Side-chain recognition between a minibinder and an anti-sigma factor antagonist

The binder covers a mostly helical surface on an anti-sigma factor antagonist from an Acidobacteriota bacterium, where nonpolar side chains lie among serines and charged residues.

Target: MGLQISIRESADVTILDLQGKATIGVDGDLLSVQLKKLVAKGVRKLLLNLEDVTQLDSSGISAVVGTYVSLSRQGGSLKLLCPGGRVHDVLRVIRLADFIPTFENETQALASFRPQGYAAKP

Starting binder, 88 residues: NNSEKKEFIRLLIELIKQLFTQAIETDDLHEKILYFEIIEFILDLLEELVEDPPAKEMIRQLKSRVKNYKKKFKKEAKKEEEEEEEEE

Co-folded model of the target and the binder:
């Protein structure tokens, strides 16, 4: 019913897999708390996987933006994995990708955190 | 299309409100500045989407207030940095 959150790691990148609804209320608060905990623990390279998110409202988006602000202040990076669907369309229309690098596949997103000379395109 | 546009306008307004709240709550001046930069960007987009002239003018007035907040906090952050350098 609500939001499910799983944490993975690939090298020094923390991957947060979200499933379900990141909307106002308990689920949006859960997302916000989890993101703050990761940054407080010293996570600096964070990939937020939105592939299985079915709904994202202003509360969910504000939690993502707040994390972007906090990581940017700490010298870290927030990136999004969003292959398509309704959530991808919302992010595109509100032009969030202009601030937060957004990728359609995980391999490309992970590669973007490494200094390889030529940045992968989203 | 008009229904989707109204939905996005509502989403942007709600997002601006929540980001403003977050900007007020943080004590870090650099975070405040970044929040207001993002709010200003969203207000630009909102102004493009809204067609009603009185609503556009209200958005322009909000943008002016956001620019003043940014200027204020940038001055405060610069003073903080100068004080830290003197203490070292």
């Amino acid at each position: 019913m609500g939001l499910q959150i799983s944490i993975r790691e690939s090298a020094d990148v923390t991957i947060l897999d979200l499933q379900g609804k990141a909307t106002i209320g308990v689920d949006g608060d859960l997302l916000s708390v989890q993101l703050k905990k990761l940054v407080a623990k010293g996570v600096r390279k964070l990939l937020l996987n939105l592939e299985d998110v079915t709904q994202l409202d202003s509360s969910g988006i504000s939690a993502v933006v707040g994390t972007y602000v906090s990581l940017s202040r700490q010298g870290g990076s927030l990136k999004l994995l969003c292959p398509g669907g309704r959530v991808h369309d919302v992010l595109r229309v509100i032009r969030l990708a202009d601030f937060i690098p957004t990728f359609e596949n995980e391999t490309q997103a992970l590669a973007s955190f490494r200094p390889q000379g030529y940045a992968a395109k989203p | 299309n008009n229904s989707e546009k109204k939905e996005f306008i509502r989403l942007l307004i709600e997002l601006i409100k929540q980001l403003f709240t977050q900007a007020i709550e943080t004590d870090d001046l650099h975070e405040k500045i970044l929040y207001f930069e993002i709010i200003e960007f969203i207000l630009d987009l909102l102004e493009e989407l809204v067609e009603d002239p009185p609503a556009k003018e209200m958005i322009r007035q909000l943008k002016s207030r956001v620019k003043n907040y940014k200027k204020k906090f940038k001055k405060e952050a610069k003073k903080e940095e100068e004080e830290e350098e003197e203490e070292e």

The binder's first helix lies along target S58, I61 and S62, while its second runs from target R73 past V69 to F99 and R95. All structures and outcomes here are computed, not measured. Every mutation is in the binder, and each mutant is compared with the parent, the best design up to that point.

1. The H30F and F41H mutations boost predicted affinity. F30 gives up a hydrogen bond to target R73 but rests against both it and S72. H41 stays beside target F99 and hydrogen-bonds to D98, which phenylalanine cannot do. Binder Q18 loses its bond to target S62. Neither mutation can be credited alone, and both pass into the new parent.

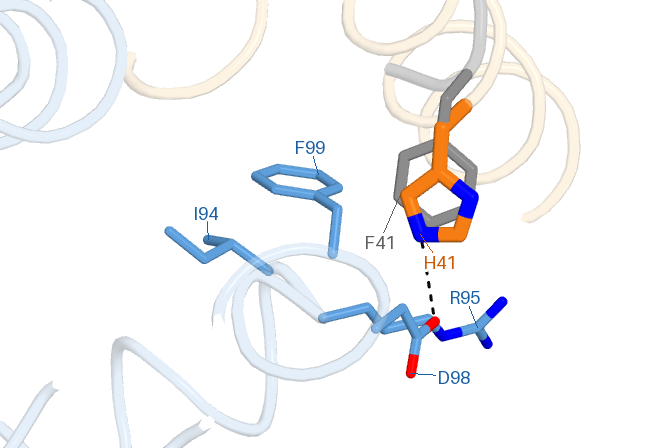
F41H beside target I94, R95, D98 and F99, with the old side chain gray, the new one orange and target residues blue. The close-ups each come from a single predicted structure, whose polar contacts are dashed; a bond that most other predictions lack is treated as absent in the text.

2. Setting L11M, L19Y, L45Y and E48D against the parent gives the parent a large predicted advantage. The mutant has no reliable modelled placement. In the parent, the leucines cover target I61, V65 and I94, and E48 pairs with R95. Bulky tyrosines may crowd this surface, but the cause is unresolved.

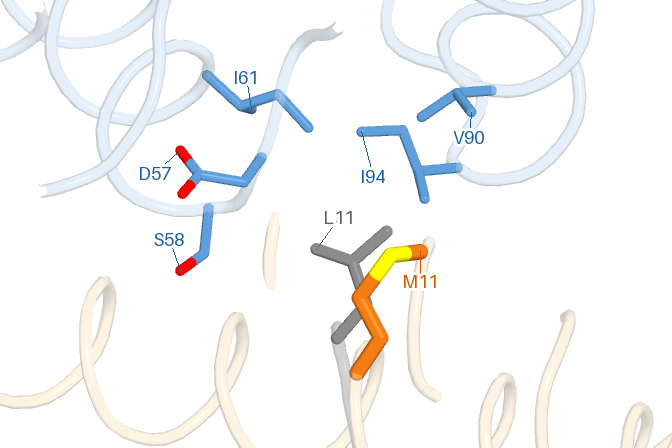
L11M near target D57, S58, I61, V90 and I94.

3. The binder with N1S, F8L, Q18N and I38V is a stronger predicted hit. The shorter amide of N18 hydrogen-bonds to target S62 instead of S58, while binder Q22 loses its bond to S62. L8 keeps target V93 but leaves I94, V38 keeps V65 and F99 but leaves Y68, and residue 1 stays clear. These contacts do not readily explain the gain. All four mutations are carried forward.

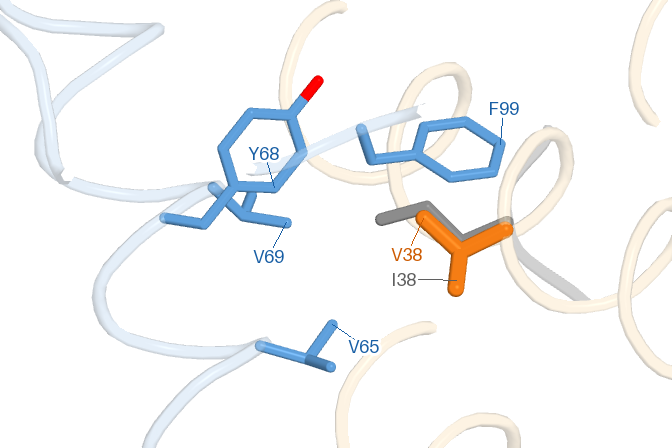
I38V among target V65, Y68, V69 and F99.

4. With L12Q and E37K, predicted binding is essentially unaffected. Q12 only grazes target I94, which leucine covered, and residue 37 remains marginal to F99. Binder H41 gains a hydrogen bond to the I94 backbone as E48 loses its salt bridge with target R95, perhaps an even exchange. The parent stays.

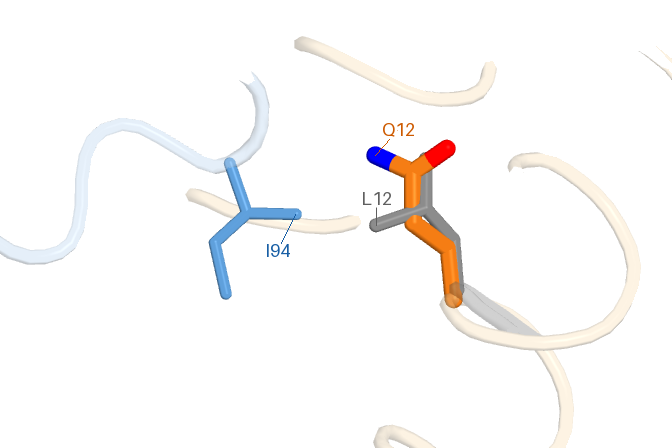
L12Q next to target I94.

5. Introduce L19M, Y35V, E37Y and E48P, and the result is a steep decline in predicted binding. M19 retains target S62 and V65, but V35 reaches only V69, where tyrosine also spanned V65 and G66. Y37 makes no lasting contact, and P48 forfeits the R95 salt bridge. Losing the ring over glycine and placing proline in a helix are both plausible costs.

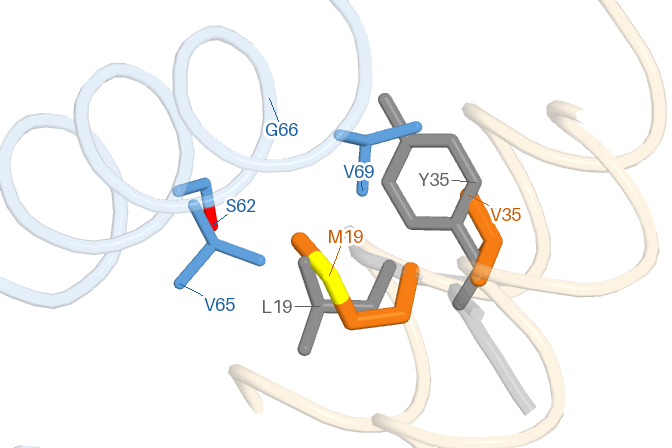
L19M and Y35V with target S62, V65, G66 and V69.

6. For modelled binding, L11F, L15A, F30V and Y35F are very harmful. F11 extends to target I94, but A15 abandons I61 and S62 and scarcely reaches S58. V30 loses target S72, F35 loses V65, and binder N18 no longer bonds to S62. A gap left by the small alanine is one likely contributor.

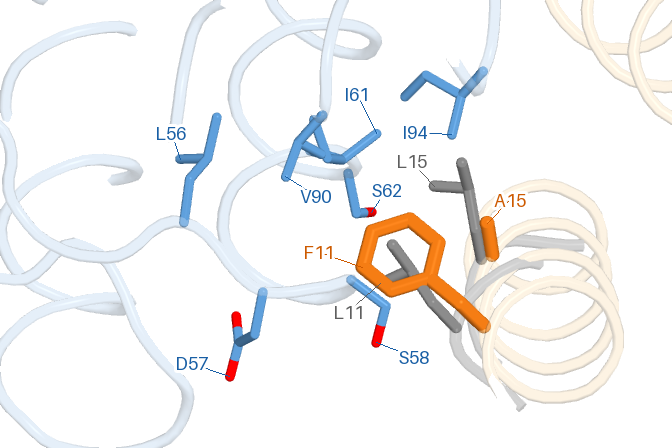
L11F and L15A near target L56, D57, S58, I61, S62, V90 and I94.

7. The R10K, D44R, E48K and S64K mutations spare predicted affinity. Positions 10, 44 and 64 have no steady hold on the target before or after. K48 cannot pair with target R95, while binder H41 bonds to the I94 backbone. The salt bridge appears dispensable, and the parent is retained.

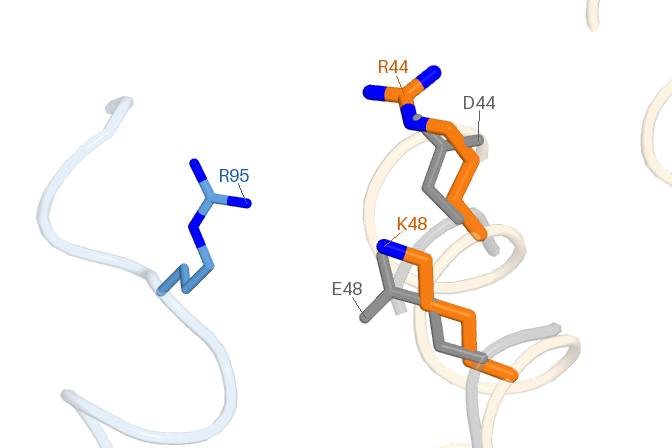
E48K and D44R near target R95.

8. Between the mutant with L15V, N18L, L45M and E48D and the parent, prediction strongly favors the parent. V15 keeps target I61 but trades S62 for S58. L18 touches both serines yet cannot hydrogen-bond to them, although binder Q22 regains S62. M45 preserves contact with target I94 and R95, whereas D48 loses R95. Poorer fit around S62 may be responsible.

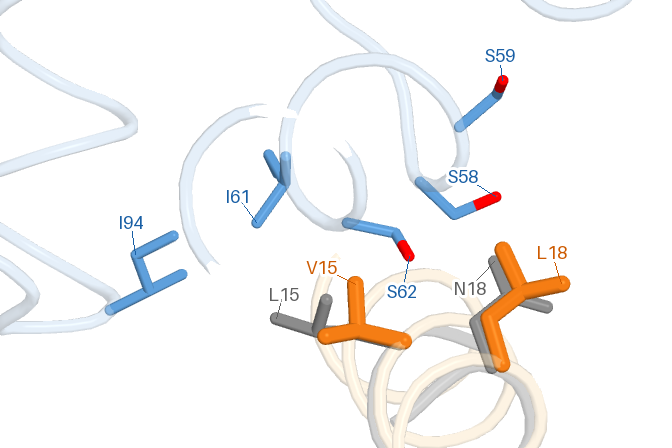
L15V and N18L facing target S58, S59, I61, S62 and I94.

9. The binder with L15F and Q22E is a far weaker predicted hit. F15 keeps target I61 but shifts from S62 to V65, and E22 loses glutamine's faint contact with S62 and G66. Alanine, valine and phenylalanine at 15 all accompany large losses, suggesting that leucine's shape matters, though none is tested alone.

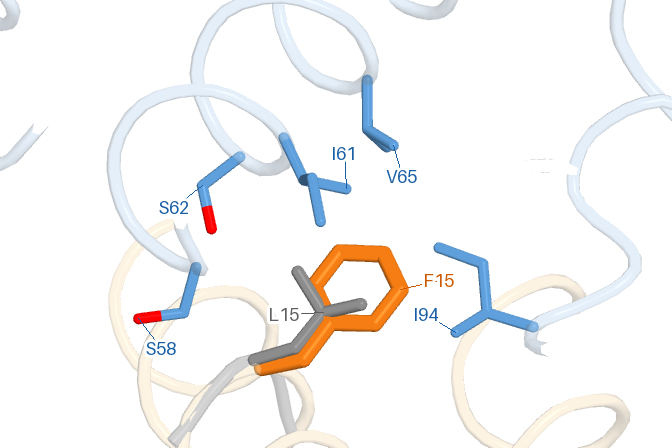
L15F among target S58, I61, S62, V65 and I94.

10. With L8Q and L34Q, modelled binding holds about level. The glutamines preserve the leucines' contacts with target V93 and V69, respectively. Q34 adds a hydrogen bond to target Y68, and binder H41 adds one to the I94 backbone. Both sites seem to accept a polar amide, but the parent stands.

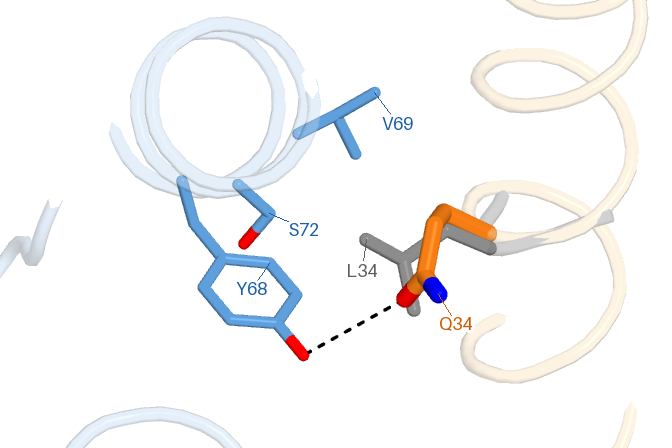
L34Q beside target Y68, V69 and S72.

11. Introduce E37K and E82K, and predicted binding shows no real shift. Residue 37 still just brushes target F99, and residue 82, on the third helix, stays off the target. These charges probably face solvent. Binder N18 loses its bond to target S62 without evident cost, and the parent is unchanged.

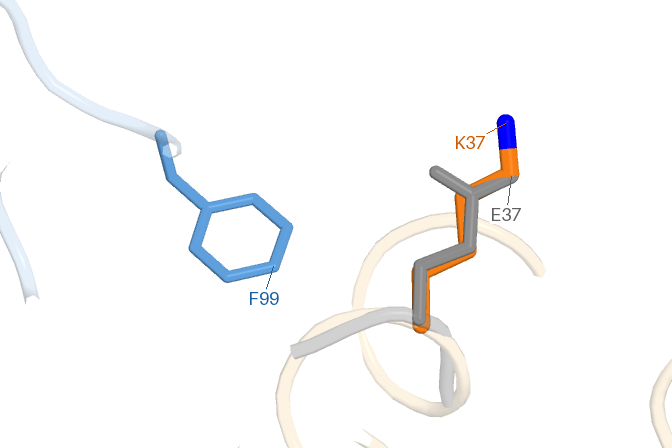
E37K near target F99.

12. For predicted binding, L12M and H41K are inconsequential. M12 covers target I94 as leucine does. K41 retains target F99 but loses R95 and the hydrogen bond to D98, and binder E48 lets go of R95. The histidine's bond thus seems optional. Neither mutation is kept.

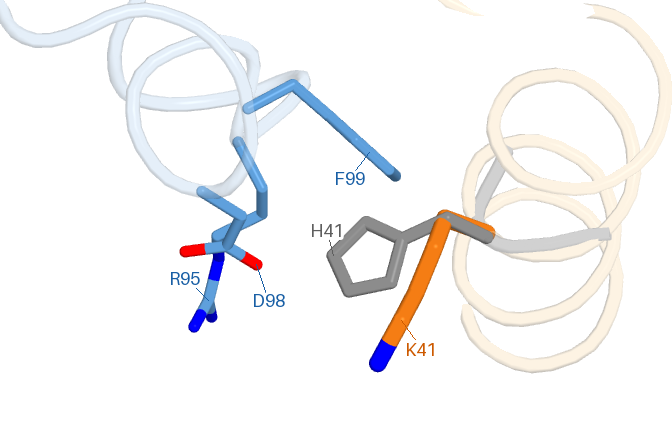
H41K with target R95, D98 and F99.

13. The E14Q, Q22M, E37P and E48K mutations leave predicted affinity about the same. Q14 touches target S58 without glutamate's hydrogen bond, and K48 loses R95. M22 settles against target S62, binder L34 reaches S72 and R73, and H41 bonds to the I94 backbone, possibly compensating. P37 remains peripheral and is tolerated despite its helical setting. The parent continues.

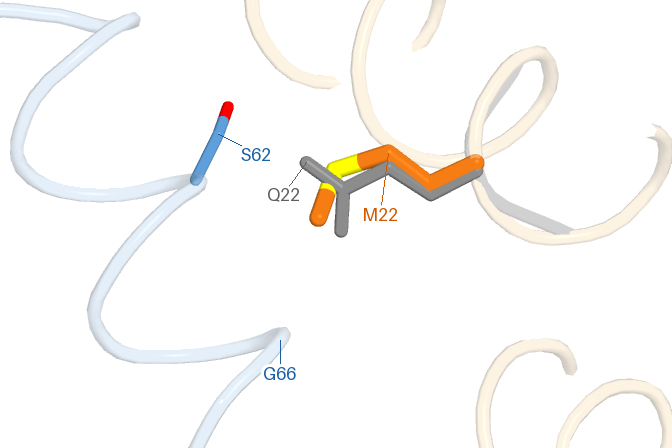
Q22M near target S62 and G66.

14. Comparing V38R and E48R with the parent gives the parent a wide predicted lead. No dependable complex emerges for the mutant. V38 normally nestles against target V65 and F99, a nonpolar patch ill suited to a long, charged side chain. Since lysine is tolerated at 48, where glutamate pairs with target R95, V38R is the likelier cause.

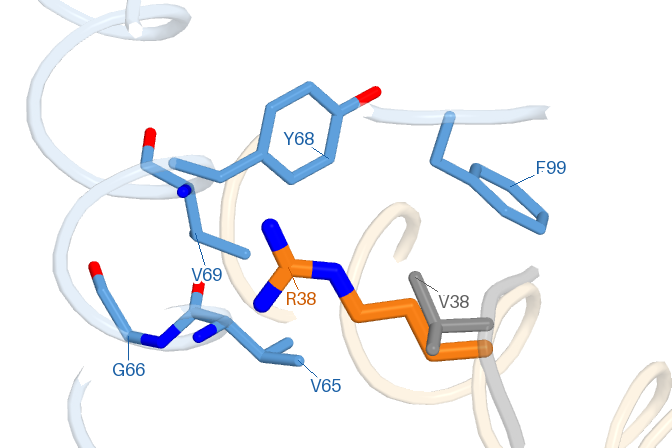
V38R, overlaid on the parent's pose, with target V65, G66, Y68, V69 and F99.

15. The binder with V38I and E48K is a predicted hit comparable to the parent. I38 keeps target V65 and F99 and regains Y68, while K48 again lacks the R95 salt bridge. Either branched nonpolar residue appears to suit position 38. The parent is kept.

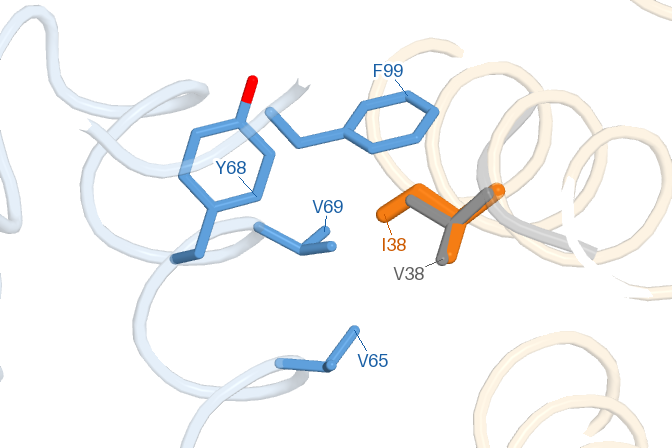
V38I among target V65, Y68, V69 and F99.

16. With L12M and E31D, predicted binding suffers badly. M12 now only skims target I94. D31 keeps V69 and R73 and even forms a salt bridge with R73, but binder F30 loses that arginine. Because L12M is tolerated in mutant 12, suspicion falls on the shorter aspartate, which may draw R73 away from the ring.

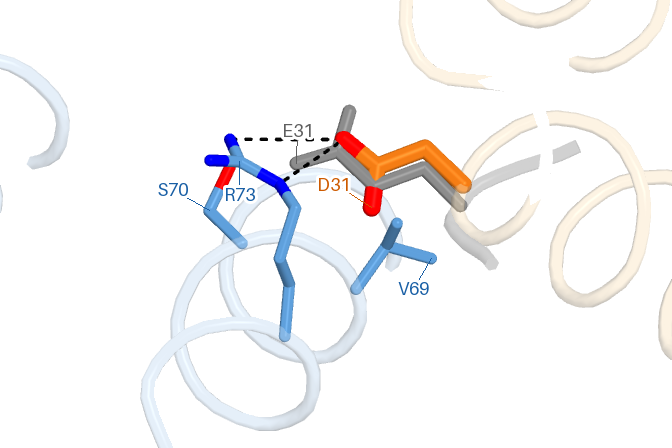
E31D beside target V69, S70 and R73.

The best design overall is mutant 3, which carries N1S, F8L, Q18N, H30F, I38V and F41H. It has a confidently modelled interface and is predicted to bind better than the starting binder.

Final binder: SNSEKKELIRLLIELIKNLFTQAIETDDLFEKILYFEVIEHILDLLEELVEDPPAKEMIRQLKSRVKNYKKKFKKEAKKEEEEEEEEE

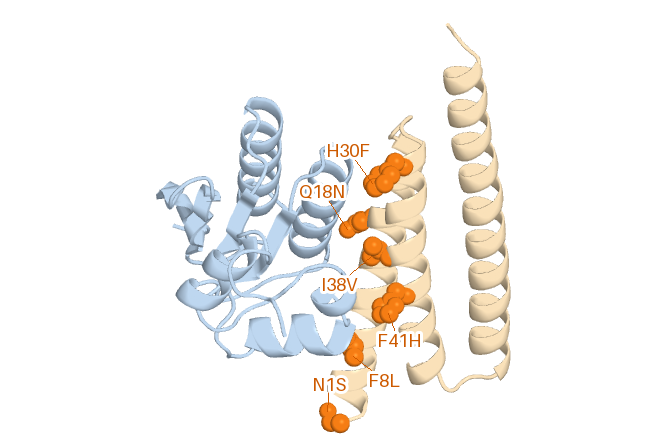
The final complex, with the target pale blue, the binder pale orange and side chains that differ from the start as orange spheres.

For this target, the predictions favor a closely fitted nonpolar core: binder L11, L15 and L19 over target I61, S62 and V65, Y35 across G66 and V69, valine or isoleucine at 38 against V65 and F99, and L45 on I94. Around target R73 they favor F30 with E31, and near S62 a small amide at 18. Most of these preferences are inferred from combined mutations.

Binder positions 8, 12, 14, 34, 37 and 41 allow more variety, and the salt bridge from 48 to target R95 is expendable. The predictions argue against resizing residue 15, replacing Y35, putting arginine at 38 or shortening E31, even when that creates a new salt bridge.